Nanobody variants against a DUF3601 domain-containing protein

The target is a DUF3601 domain-containing protein, or possibly one domain of it: MWEMITREFNGRHYHIEFLREYSTYDRHIDGAWIAILKIKRNKEIVFHYEYGKITDRMDDFDKIIYQEIVDTYNKL

The starting binder is a nanobody, numbered sequentially along its chain: ELQLVESGGGLVQAGGSLTVSCAASGFTFSSNNFGWSRQAPGKERELVAFIMPSGITFYEDTVKGRFTISRDNAKNTLYLQMNSLKPEDTAMYYCARLSFSNGGRNYWGQGTQVTVSG

The two are predicted to dock like this:
């Protein structure tokens, strides 16, 4: 299931898209449910995970958003 | 009603250490995100440290390695340990309860002054 959400944090606006599949898999984030995760800060992609392929340009405050998404959605 | 009350600020010499505290009430402390922000005269408020309910922490680059944020869920208290203080750290320090959700609101205390003299 594809999800599209937004977050506002520390004066920044984020668009997040992720695909959560119905089973765990080794190429999902942490071997769990999220197969694809894309995080945009304003209009720039700062993180893209896709079945084990990673592009990561996050600063420390972007990583707060990443961690919140994983904590919230990378579980049943 | 939600309250955040900072304490422990003061005057300290450069290179010194100081701990500031934040007492929280009026909400479930253990399930919330917290941070410390600071504002120097003539400058914008900036987030310097952040802590999640899980205990995971994040820091602004200029304080990383010198500042430590922590929480005591039993006492509903947030801490900031500041070491190796520099004159540039002089600011009013604010405890914050921070939210990411739409319609969620951020809350700040009244602040505690930290002054670092050279």
């Amino acid at each position: 299931m594809w999800e599209m959400i937004t977050r506002e944090f520390n004066g920044r606006h984020y668009h997040i898209e992720f695909l959560r599949e119905y089973s765990t898999y080794d190429r999902h984030i942490d071997g769990a449910w999220i197969a694809i995760l894309k995080i945009k800060r304003n209009k720039e992609i700062v993180f893209h995970y896709e079945y084990g392929k990673i592009t990561d340009r996050m600063d420390d405050f972007d990583k707060i958003i990443y961690q919140e998404i994983v904590d919230t959605y990378n579980k049943l | 009603e939600l309250q955040l009350v900072e304490s422990g600020g003061g005057l300290v010499q450069a290179g010194g250490s100081l701990t500031v505290s934040c007492a929280a009430s009026g909400f479930t402390f253990s399930s919330n995100n917290f941070g410390w922000s600071r504002q120097a005269p003539g400058k914008e408020r900036e987030l310097v440290a952040f802590i999640m309910p899980s205990g995971i922490t994040f820091y602004e680059d200029t304080v990383k390695g010198r500042f430590t944020i922590s929480r005591d869920n039993a006492k509903n208290t947030l801490y900031l340990q500041m070491n190796s203080l520099k004159p540039e750290d002089t600011a009013m320090y604010y405890c914050a309860r921070l939210s990411f959700s739409n319609g969620g609101r951020n809350y700040w205390g009244q602040g505690t002054q930290v002054t670092v003299s050279g």

All structures and binding effects described here are computed, and none is measured.

Would F100V in the binder's CDR3 help or hurt the predicted interaction? It helps greatly, and this variant replaces the starting design as the reference, the best design so far. F100 lies against the target's R7, F9, I64, I65 and E68, where a strand meets a helix. The smaller valine keeps only F9 and E68. Elsewhere, binder N102 gains a hydrogen bond to the backbone of target T6, while binder M52 and L98 lose their packing on target E68 and F9, respectively. A gain despite less packing suggests that the ring crowds this site.

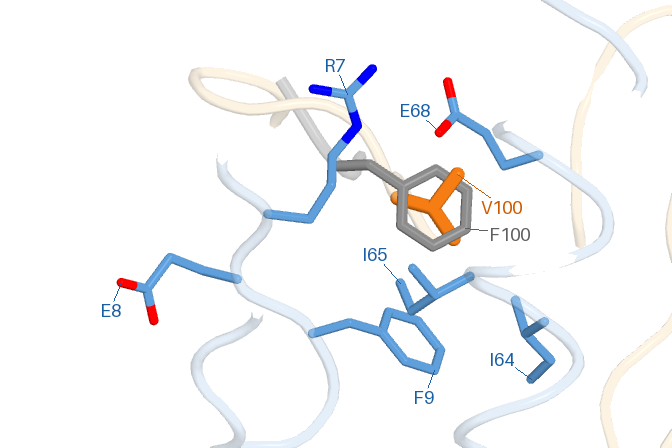
F100V beside target R7, F9, I64, I65 and E68, with the old side chain in gray, the new one in orange and target residues in blue. Here and below, any dashes link polar atoms that lie close in one sampled model; a bond that most other predictions lack is treated as absent in the text.

In terms of predicted binding, is F50W in CDR2 an improvement or a regression over the reference? A large regression. Tryptophan touches the same hydrophobic target residues as phenylalanine, F9 and I64, and binder V100 even adds a contact with target I65. The contacts do not explain the loss, though the double ring may be too bulky to sit comfortably here.

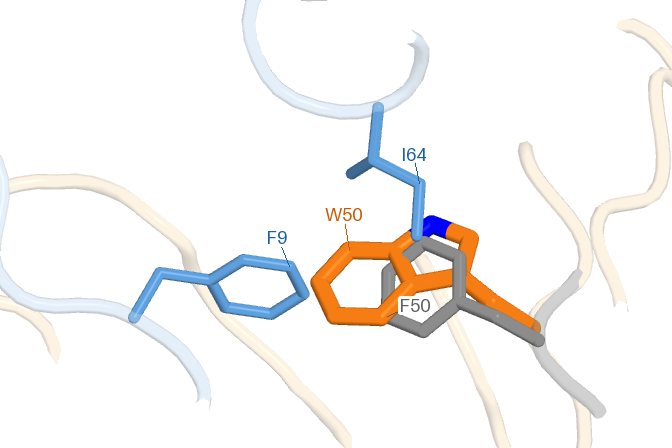
F50W with target F9 and I64.

Do the CDR3 mutations L98P and S101V strengthen the binder's modelled hold on the target? No, it weakens. Position 98 only grazes target F9 either way, and valine at 101 adds a faint contact with target E68 to the one serine makes with R7. Such small differences explain little. Proline or a branched side chain may restrict the loop's shape, but neither mutation can be singled out.

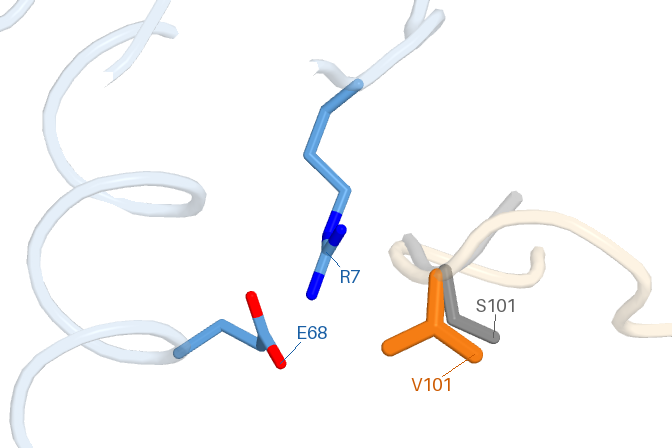
S101V with target R7 and E68.

Is I56N in CDR2 expected to help or hurt the interaction? Neither, really, so the reference stays. Isoleucine rests on Q67 of the target helix, whereas the polar asparagine hardly reaches it. Binder N102 also loses a hydrogen bond to target T6. Hydrophobic packing from position 56 appears to contribute little.

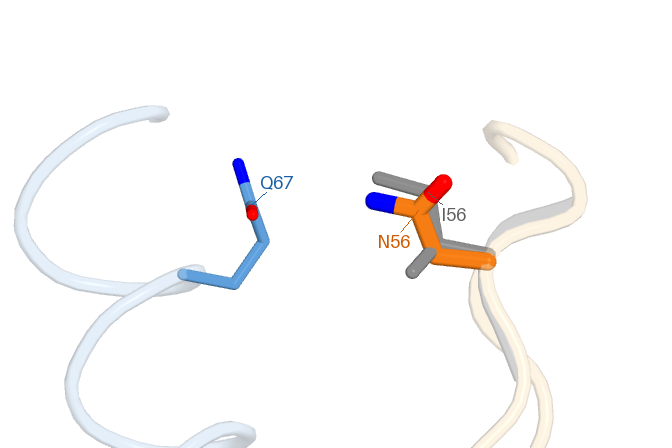
I56N with target Q67.

Is I56P a step forward or back in predicted binding? Neither; it performs on par and is not kept. Proline preserves the contact with target Q67, binder M52 comes to lie against target E68, and binder S54 forms a hydrogen bond with target D71. These additions bring no clear benefit, and position 56 again looks tolerant.

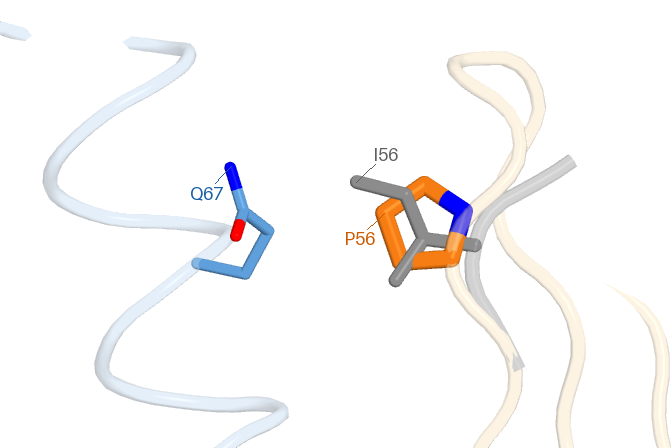
I56P with target Q67.

Does S99M in CDR3 tighten the binder's grip? No, predicted binding stays roughly where it was, and the reference is unchanged. Serine and methionine both merely brush target F9, so the longer, more hydrophobic side chain seems to find no surface to cover.

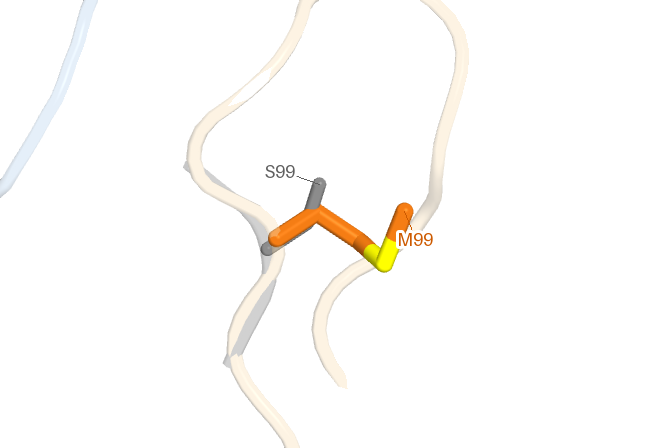
S99M, with no target residue near enough to be drawn.

Would F50V together with I56V, both in CDR2, help or hurt the computed interaction? The pair hurts badly. Valine at 50 keeps target I64 but loses F9, while valine at 56 still meets target Q67. Binder L47 loses packing on target N10, and binder F58 and Y59 lose their contacts with target D60, which now has the like charge of binder D61 nearby. The M52 and S54 contacts seen with I56P reappear without making up the difference. Since position 56 tolerates other mutations, the missing ring at 50 is the likelier cause.

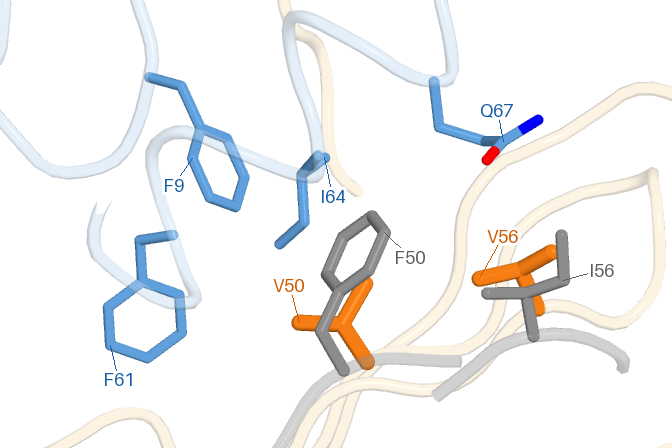
F50V and I56V with target F9, F61, I64 and Q67.

Does the variant with M52L in CDR2 and N102T in CDR3 improve on the reference or fall behind it? It falls far behind in predicted binding. Leucine retains target Q67 but loses the contact that the unbranched methionine makes with I64. Threonine keeps a hydrogen bond to target T6 and leans on E8, but gives up asparagine's bonds to the backbone of both. Binder L98 and V100 gain packing on target F9 and I65. The damage could come from either mutation or both.

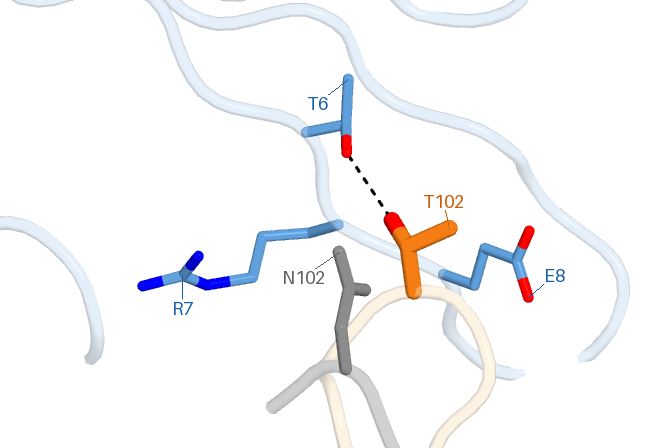
N102T with target T6, R7 and E8.

Does F50D strengthen the hold on the target? No, predicted binding is far weaker. F50 covers target F9 and I64 in the reference, but the aspartate variant cannot be placed reliably on the target. A plausible reason is that a short, charged side chain would have to shed water to sit on this hydrophobic patch, while replacing little of the ring's packing.

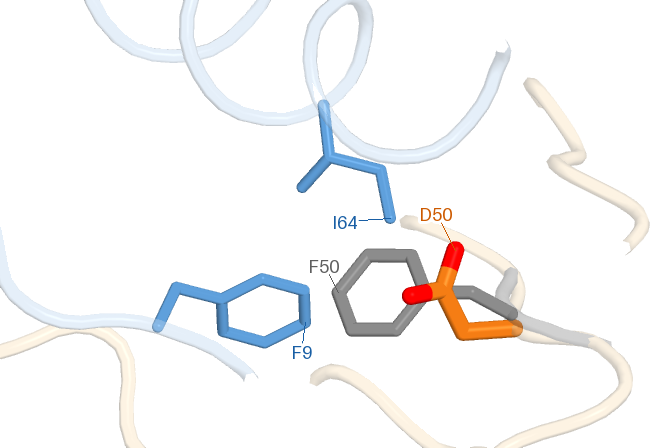
F50D with target F9 and I64, the variant laid onto the reference's pose.

Would F58D in CDR2 with S99T in CDR3 help or hurt? Together they severely hurt predicted binding. F58 normally lies along target D60, K63 and I64, whereas S99 scarcely reaches target F9. The variant has no dependable bound structure, so its contacts are unknown. Removing a ring and placing a negative charge near target D60 is the more obvious suspect, although the two mutations are not separated.

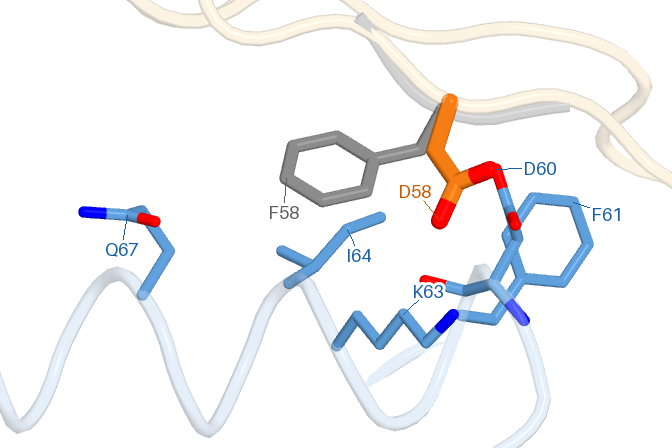
F58D with target D60, F61, K63, I64 and Q67, the variant laid onto the reference's pose.

For modelled binding, is F50L with N102K an improvement or a regression? A steep regression, again with no trustworthy placement on the target. The mutations remove both the ring that covers target F9 and I64 and the asparagine that hydrogen bonds to target T6 and E8. The result fits the idea that position 50 needs phenylalanine's shape as well as its hydrophobicity, but the lysine may share the blame.

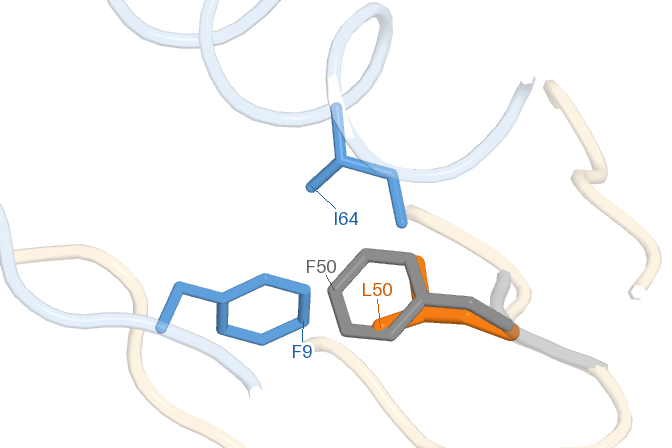
F50L with target F9 and I64.

Does V100I make the binder hold on more firmly? No, computed binding is about the same, and valine stays. Both side chains touch target E68, but isoleucine trades the strand's F9 for the helix's I64. The site seems to accept an extra carbon on a branched aliphatic side chain without rewarding it.

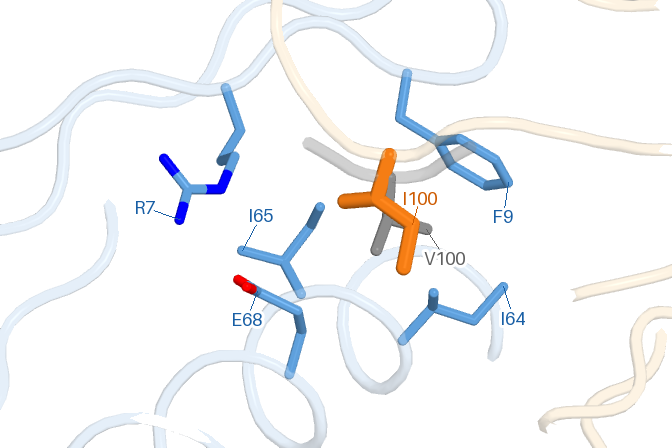
V100I with target R7, F9, I64, I65 and E68.

Would V100Y help or hurt the modelled interaction? It hurts. Tyrosine keeps target F9 and E68, adds I64, and forms a hydrogen bond from its backbone to that of target E8. Meanwhile, binder N102 loses its bond to the backbone of target T6. As with phenylalanine, an aromatic ring here touches more of the target yet fares worse than valine, perhaps because its bulk shifts the surrounding loop.

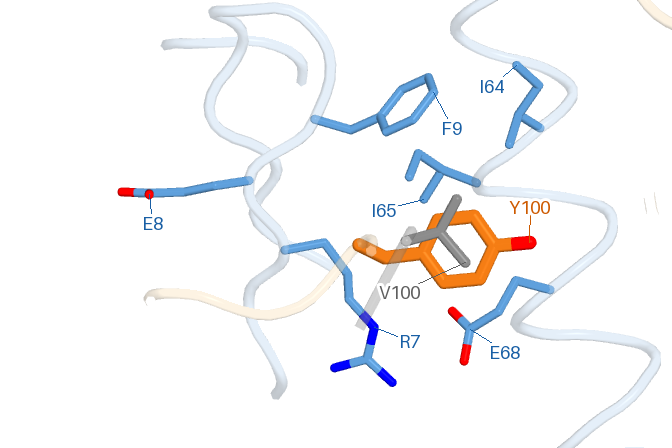
V100Y with target R7, E8, F9, I64, I65 and E68.

Is G103P in CDR3 an improvement or a regression in predicted binding? An improvement, and this variant becomes the reference. Glycine has no lasting contact with the target, proline only skims target E8, and binder N102 loses its hydrogen bonds to target T6. The contacts therefore do not account for the gain. One possibility is that replacing flexible glycine with rigid proline steadies the loop in a useful shape.

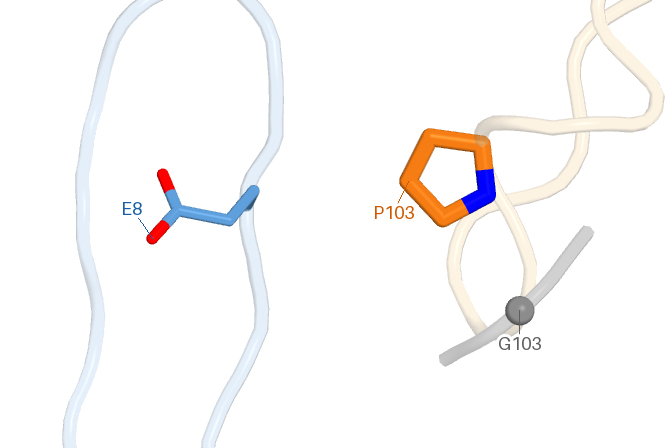
G103P with target E8, the earlier binder laid onto the new pose.

Do S101L and R105S, both in CDR3, strengthen the binder's hold? No, predicted binding hardly moves, and the pair is not carried forward. Where serine only grazes target R7 and E68, L101 hydrogen bonds to both through its backbone and rests against target E68, I69 and T72. Position 105 has no consistent target contact before or after. Binder N33 and L47 gain hydrogen bonds to target E68 and N10, respectively, and binder K64 packs against target D60. Either these additions are worth little or R105S offsets them.

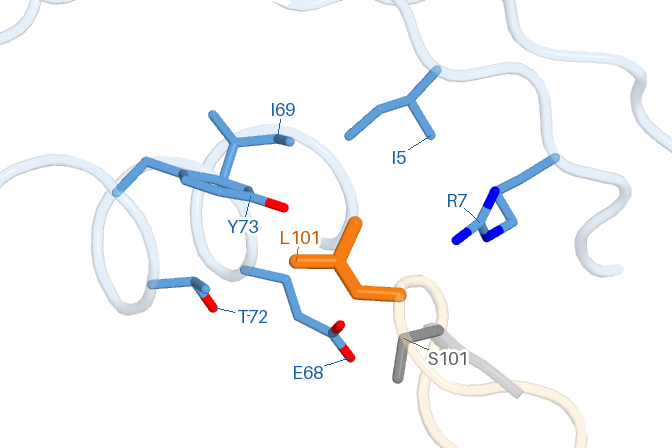
S101L with target I5, R7, E68, I69, T72 and Y73.

Would M52A with P103R help or hurt the predicted interaction? The combination hurts a great deal. Alanine loses methionine's contacts with target I64 and Q67, and arginine finds no steady partner where proline brushes target E8. New hydrogen bonds from binder V100 to target R7 and from binder N102 to target T6 do not rescue it. Lost packing at 52 and lost rigidity at 103 are both plausible causes.

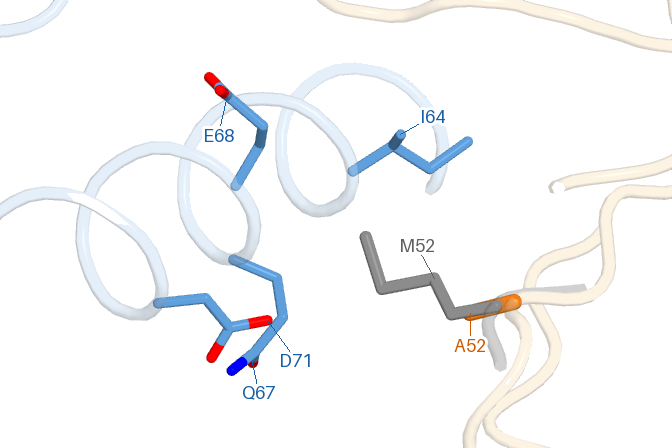
M52A with target I64, Q67, E68 and D71.

Is the variant with F58K and V100W an advance or a setback in computed binding? A major setback, with no reliable model of the complex. Lysine replaces the ring that lies on target D60, K63, I64 and Q67, and could bring a positive charge close to K63. Tryptophan puts a very large ring where valine meets target F9 and E68, a site at which smaller rings already fare poorly. Either mutation might be enough.

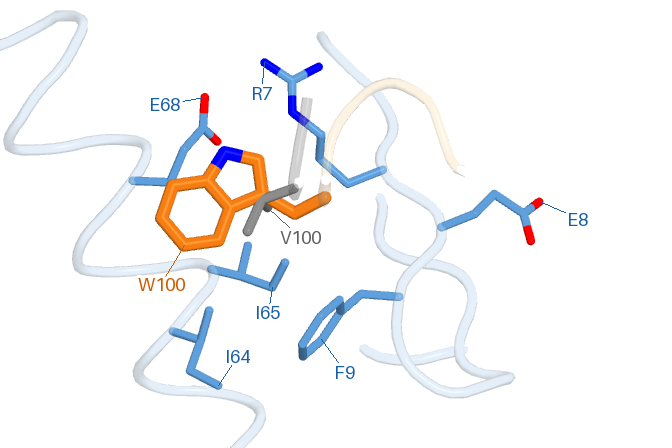
V100W with target R7, E8, F9, I64, I65 and E68.

Does P53S in CDR2, combined with S101L, strengthen the hold on the target? Yes, predicted binding strengthens, and this variant becomes the reference. Neither residue at 53 keeps contact with the target. L101 replaces serine's faint contacts with packing on target I5, E68, I69 and T72, and its backbone hydrogen bonds to R7 and E68. The backbones of binder L47 and V100 gain bonds to target N10 and R7, respectively. Binder K64 packs against target D60, while binder M52 loses target I64. Leucine looks well suited to this partly hydrophobic surface, but it brings no gain alongside R105S, so freeing the CDR2 backbone from proline may also matter.

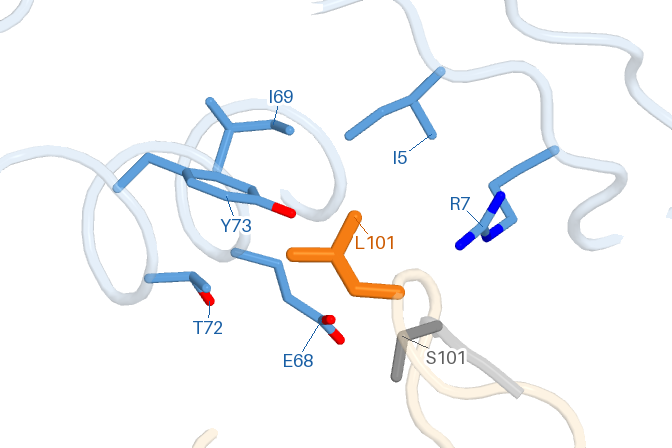
S101L with target I5, R7, E68, I69, T72 and Y73.

Would L101R help or hurt the modelled interaction? Neither, really, and leucine stays. Arginine still lies against target E68 and T72, but loses I5, I69 and the backbone hydrogen bonds, and brings its charge near target R7. Binder L47 and V100 lose their newly gained bonds, and V100 no longer packs against target I65. The contacts leave the even result unexplained, but it suggests that leucine's particular packing is not essential.

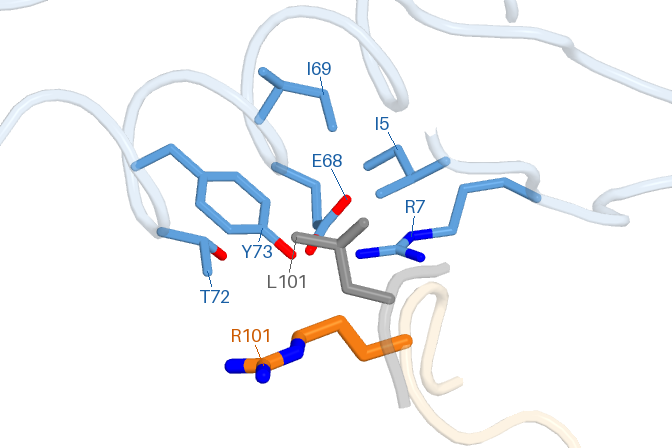
L101R with target I5, R7, E68, I69, T72 and Y73.

The best design overall carries P53S, F100V, S101L and G103P. Its interface is modelled with confidence, and it is predicted to bind far better than the starting nanobody.

Its sequence is: ELQLVESGGGLVQAGGSLTVSCAASGFTFSSNNFGWSRQAPGKERELVAFIMSSGITFYEDTVKGRFTISRDNAKNTLYLQMNSLKPEDTAMYYCARLSVLNPGRNYWGQGTQVTVSG

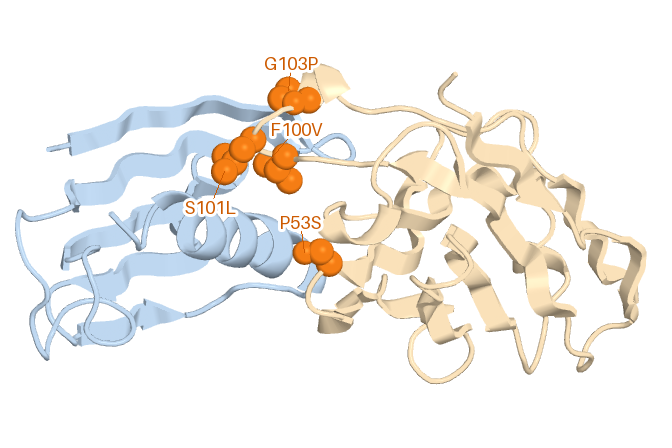
The final complex, with the target in pale blue, the binder in pale orange and the side chains that differ from the start as orange spheres.

The predictions favor a binder that covers the target's hydrophobic patch around F9 and I64 with closely fitting side chains. Phenylalanine at binder position 50 has the clearest support, since tryptophan and aspartate each do far worse on their own. Binder F58 and M52, which lie along the target helix, also look worth keeping, although that evidence comes from paired mutations. Around this core, binder L47 meets target F9, N10 and F61, binder E60 touches F61, and binder Y59 and K64 engage target D60 through a backbone hydrogen bond and a salt bridge. These surrounding positions are untested.

In CDR3, the predictions favor a compact, branched side chain at 100, either valine or isoleucine, and proline over glycine at 103. Leucine at 101 is favored together with serine at 53, with arginine at 101 doing about as well, while positions 56 and 99 show some tolerance. The changes to avoid are aromatic bulk at 100, replacing the phenylalanine at 50, and probably a charge at 58. Additional contacts alone are a poor guide to better predicted binding against this target.